# A minibinder against a LuxR-type helix-turn-helix protein

The target, a bacterial HTH LuxR-type domain-containing protein: MKSLGVLLWARTSSIEACLRECLSVHPRLQLLWSRSGSVCSDSESAYPPPQPIRVIPLARNPMVEAYLRQELNALPNLSLTFIGKQESHPDAVVIDGKLLTPSERRVLQACAEYDRLAEAAGALCLTEATIKKHLCHIYTKLGRHSLHRALLCATEWGLIVAPQ

The starting binder, 80 residues long: QDFFETGMKIYLYYKEKGFSEKEIAEAIREYAKEEVKEEYEEENEEDEEIDEDDLEYYVDDYLFMFHIYMRKKLGAKLLQ

The target site has a largely hydrophobic patch (M1, L4, M63, V64, Y67), a polar pair (R60, N61), and a stretch from K98 to S103 with R106 and K133 nearby. The binder meets it mainly through helix 3 and the preceding loop. All structures are computed, as is every judgment that binding rises, falls or holds. Each trial modifies the template, the best design so far.

## Helix 3 and the preceding loop

Trial 1 makes D61N+F64Y+I68A. Binder D61 pairs with target R60 and N61, while F64 and I68 cover the hydrophobic patch. Predicted binding is much weaker. The new asparagine hydrogen-bonds to target R60, the tyrosine reaches only M63, and the alanine has no steady partner. Lost hydrophobic packing is a likely cause, though the swaps cannot be separated.

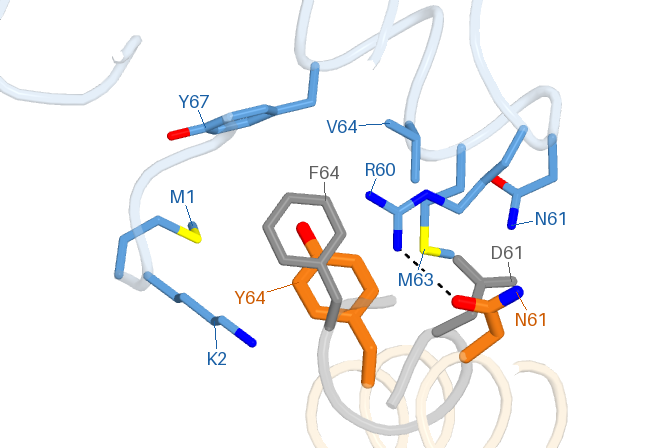
F64Y and D61N near target R60, N61, M63 and Y67, with old side chains gray, new ones orange and target residues blue. Throughout, dashed lines are the polar contacts of just the one model drawn; the text counts only contacts that most of the models share.

Trial 2, D51Q+D53E, alters two binder aspartates that form salt bridges with target R106; D53 also rests on P102. Predicted affinity falls. Binder Q51 hydrogen-bonds to the arginine, and E53 keeps both contacts. The longer, more flexible side chains may cost more to hold in place.

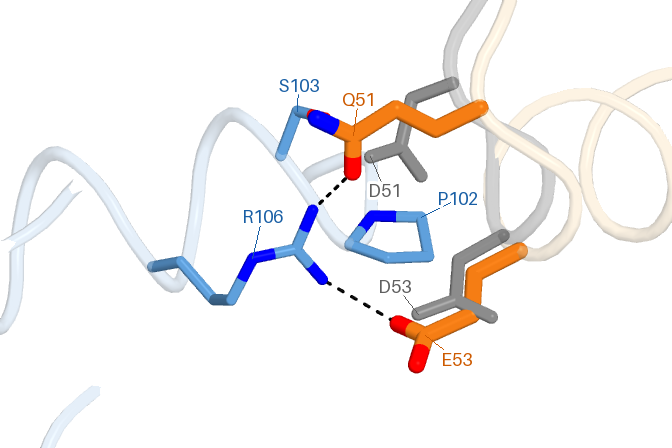
D53E and D51Q beside target P102, S103 and R106.

Trial 3 applies E49I+H67E at two binder positions without steady target contacts. The modelled interface improves, and this design becomes the template. Binder E67 lies against target M1 and hydrogen-bonds to its backbone, and binder F64 and I68 now reach M1 too. Since I49 finds no partner, this added grip is the likelier explanation.

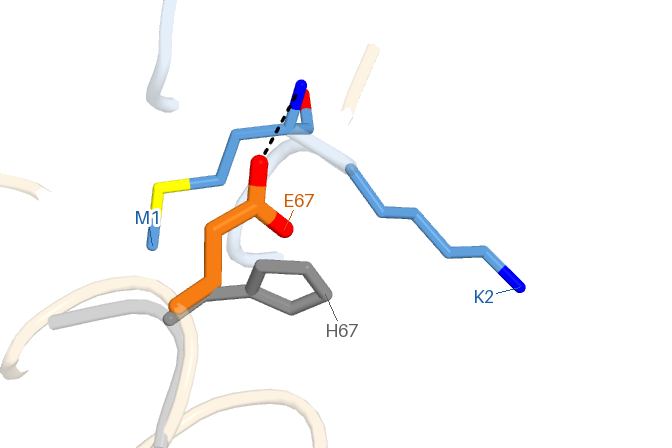
H67E beside target M1 and K2.

## Opposite target R60 and M63

Trial 4 is D61W+M65I+Y69I. Binder D61 holds target R60 and N61, M65 lies against M63, and Y69 grazes it. The variant is expected to be a far weaker binder. It has no reliable placement on the target, so its contacts are unknown. Tryptophan may be too bulky for the polar pair, or the branched isoleucines may fit poorly.

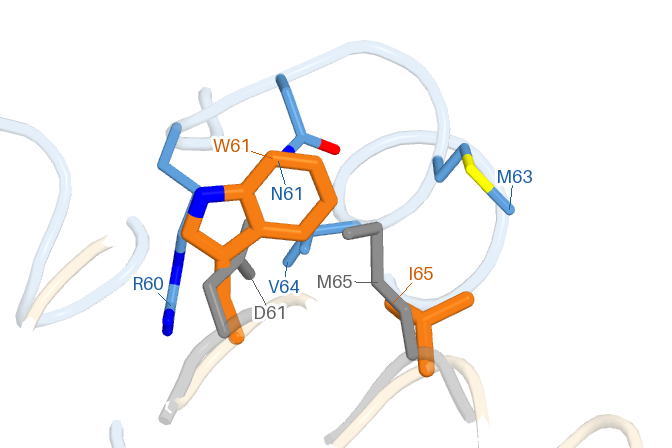
D61W and M65I near target R60, N61, M63 and V64.

Trial 5 introduces F64H+M65E. Binder F64 touches target M1, L4, V64 and Y67, and M65 touches M63. Predicted affinity falls sharply, leaving no trustworthy bound arrangement. Polar and charged groups would probably shed water against this patch with little in return.

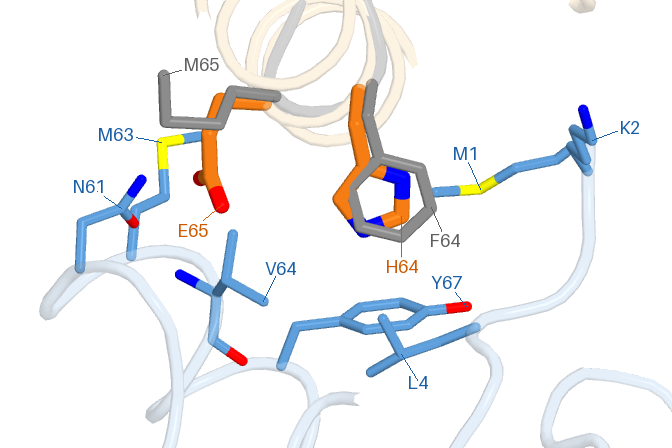
F64H and M65E near target M1, L4, M63, V64 and Y67.

## Around target R106 and S103

Trial 6 combines D51Y+D53V+E67F. The binder's aspartates pair with target R106, and its E67 holds M1. The modelled interface deteriorates. The binder shifts: V53 keeps only target P102, Y51 has no steady partner, and F67 meets target Y67. New packing elsewhere, including binder I50 on target L126, apparently fails to offset the lost salt bridges and hydrogen bonds.

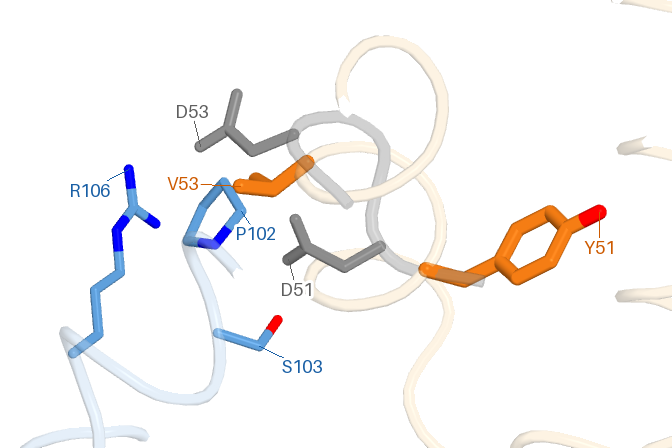
D53V and D51Y near target P102, S103 and R106.

Trial 7 makes E38K+D51P+L55F. Of these binder residues, only D51 has a steady partner, target R106. Predicted binding is stronger, and all three swaps enter the template. Binder P51 merely brushes target S103 and R106, while K38 and F55 make no steady contact. Binder E67 also loses its hydrogen bond, and R71 approaches the like-charged target R28. The contacts do not explain the gain, although proline might stiffen the loop.

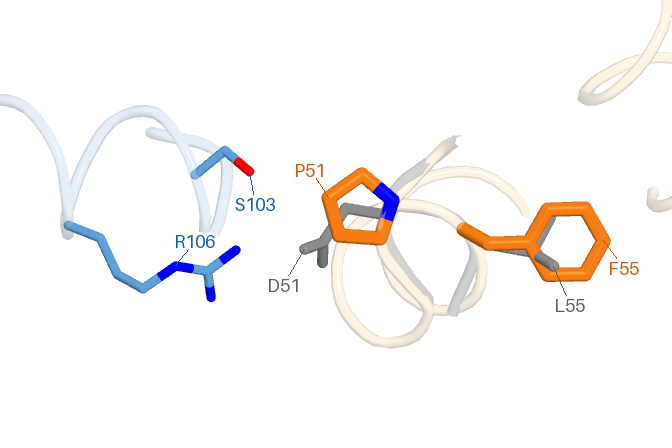
D51P and L55F near target S103 and R106.

## Along target K98 to S103

Trial 8 is P51D+Y57F+Y58D. Binder P51 skims target S103 and R106, and Y58 rests on T101. Binder Y57 hydrogen-bonds to the target K98 backbone and lies across K98, L100, T101 and P102. The result is expected to be a weaker binder. The salt bridge to target R106 returns, but binder F57 loses the hydrogen bond and L100, D58 has no steady partner, and N44 releases target K133. These losses seem to outweigh the restored charge pair.

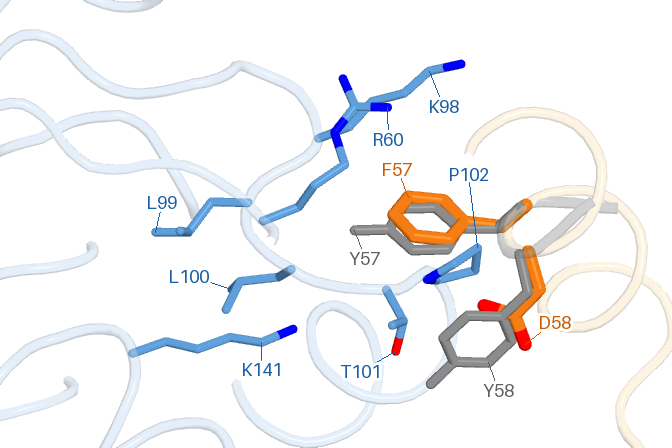
Y57F and Y58D beside target K98, L100, T101 and P102.

Trial 9 applies D53E+D54E+D61P. Binder D53 meets target P102 and R106, D54 hydrogen-bonds to the side chain and backbone of S103, and D61 holds R60 and N61. The modelled interface deteriorates severely. The binder docks differently, with E53 grazing target K2, E54 pairing with K98, and P61 against Y67. Proline may distort helix 3, and glutamate may be too long for the S103 hydrogen bonds.

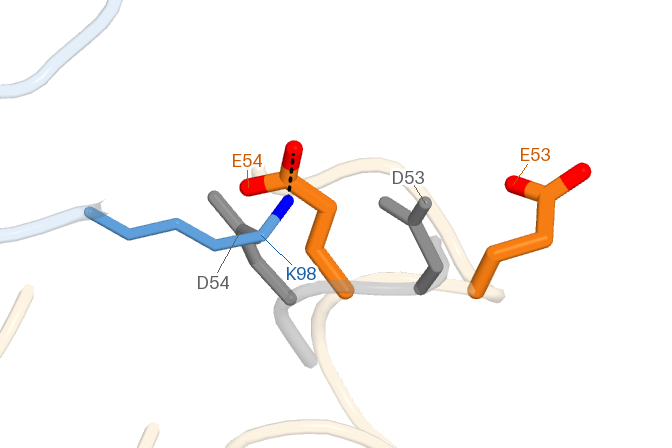
D54E and D53E, drawn with target K98.

## The margin near target M63

Trial 10 introduces F4L+D60E. Binder F4, in helix 1, touches target M63, while D60 has no steady partner. Predicted affinity is essentially unchanged, and the template stays. The leucine still meets target M63 and the glutamate remains unengaged, suggesting that this contact needs no aromatic ring.

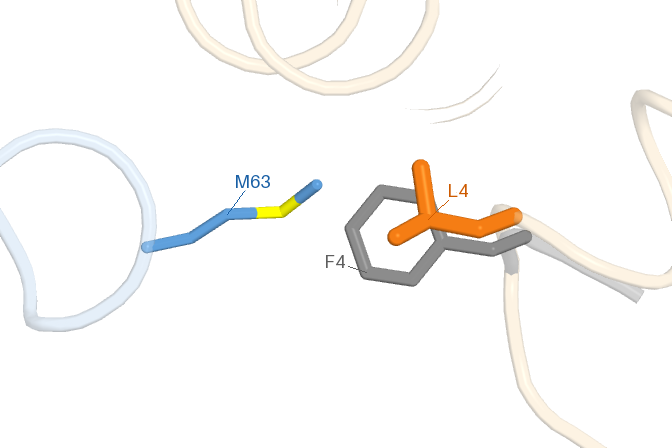
F4L beside target M63.

## Binder position 57 and its helix

Trial 11, D54T+Y57T, replaces the binder residues that hydrogen-bond to target S103 and K98. Predicted binding is far weaker, and no bound position emerges with confidence. Threonine lacks aspartate's charge and tyrosine's reach, and its branching suits helices poorly, so both attachments may fail.

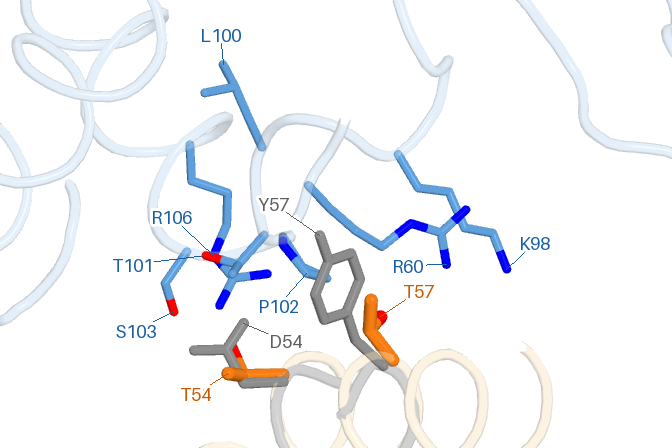
Y57T and D54T near target K98, T101, P102 and S103.

Trial 12 makes Y57Q+E67F+I68Y. Binder Y57 spans target K98 to P102, E67 touches M1, and I68 touches M1, M63 and Y67. Predicted affinity drops steeply. In a shifted complex, binder Q57 retains only target K98, Y68 only target Y67, and F67 nothing steady. Packing thins in two regions at once, which probably accounts for the loss.

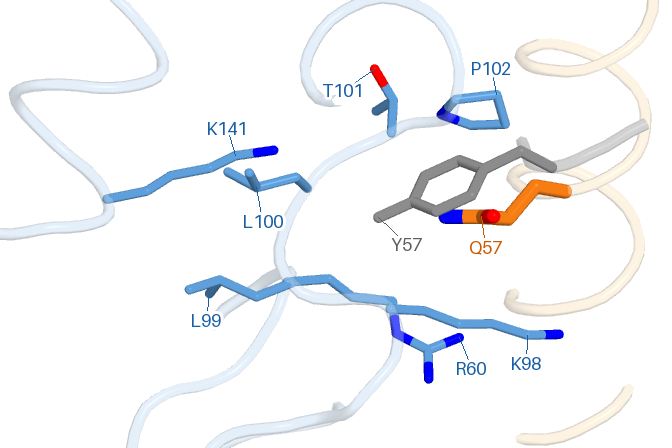
Y57Q beside target K98, L100, T101 and P102.

Trial 13 combines E48N+Y57L+I68W. Binder E48 forms a salt bridge with target K133, Y57 covers the K98 stretch, and I68 sits on the hydrophobic patch. This is expected to be a much weaker binder, with no dependable docking. Asparagine removes the charge, leucine cannot supply tyrosine's hydrogen bond, and tryptophan may crowd the patch; any could contribute.

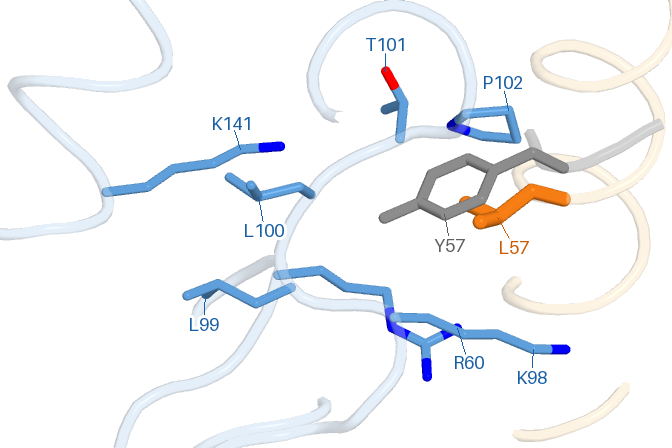
Y57L near target K98, L100, T101 and P102.

## Target R60 and the periphery

Trial 14 is M8L+D61S+K77R. Binder M8 has no steady contact, D61 pairs with target R60 and N61, and K77 just reaches M1. Predicted binding stays about level, so the template is retained. Binder S61 hydrogen-bonds to target R60, while L8 and R77 have no steady partners. A small polar residue apparently suffices here, suggesting that the lost salt bridge was not the main problem in trial 1.

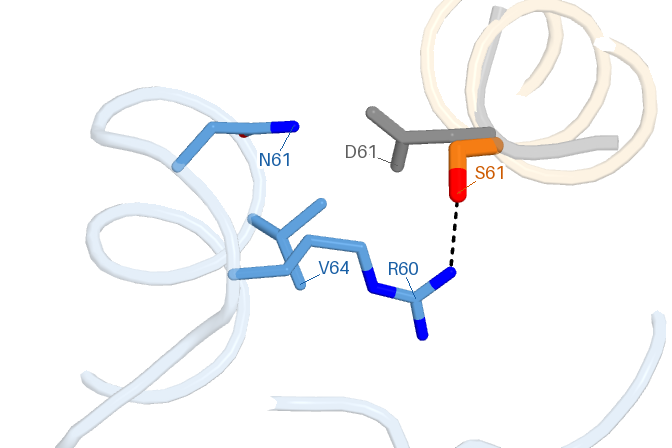
D61S beside target R60, N61 and V64.

Trial 15 applies F4L+E26K. Binder F4 touches target M63, and E26 has no steady contact. The modelled interface fares about the same, and neither swap is adopted. Leucine again preserves the contact, and the lysine stays unengaged, which plausibly explains the tolerance.

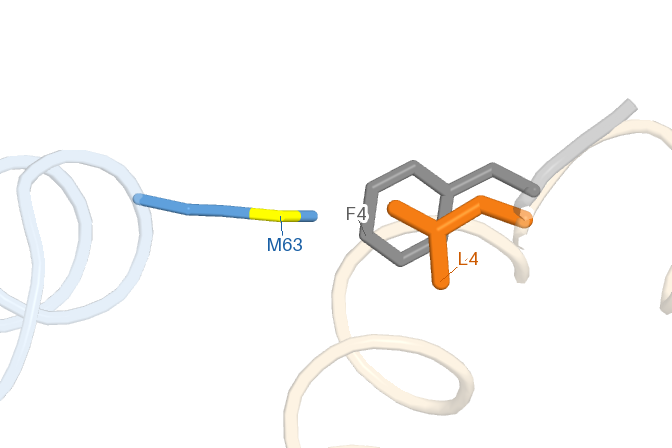
F4L next to target M63.

## What the target wants

The best design overall comes from trial 7, carries E38K+E49I+D51P+L55F+H67E, and is predicted to bind more strongly than the start: QDFFETGMKIYLYYKEKGFSEKEIAEAIREYAKEEVKKEYEEENEEDEIIPEDDFEYYVDDYLFMFEIYMRKKLGAKLLQ

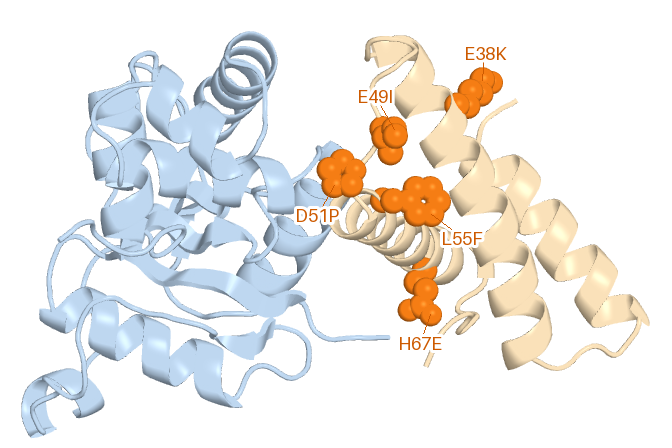
The final complex, with the target pale blue, the binder pale orange and side chains differing from the start as orange spheres.

The predictions favor a binder helix with hydrophobic F64, M65 and I68 on the target's M1, L4, M63, V64 and Y67, and E67 alongside target M1. They favor binder Y57, whose ring and hydroxyl suit the K98 stretch, Y58 on target T101, and short acidic D53 and D54 facing target R106 and S103. Binder N44 and E48 add polar contacts with target K133. Every trial changes several residues, so these individual roles remain inferences.

Binder position 61 accepts aspartate or serine, position 4 accepts phenylalanine or leucine, and loop position 51 can take proline and forgo its salt bridge. The predictions disfavor polar groups at binder positions 64 and 65, much smaller or larger residues at 68, proline or tryptophan at 61, and replacing Y57 or D54.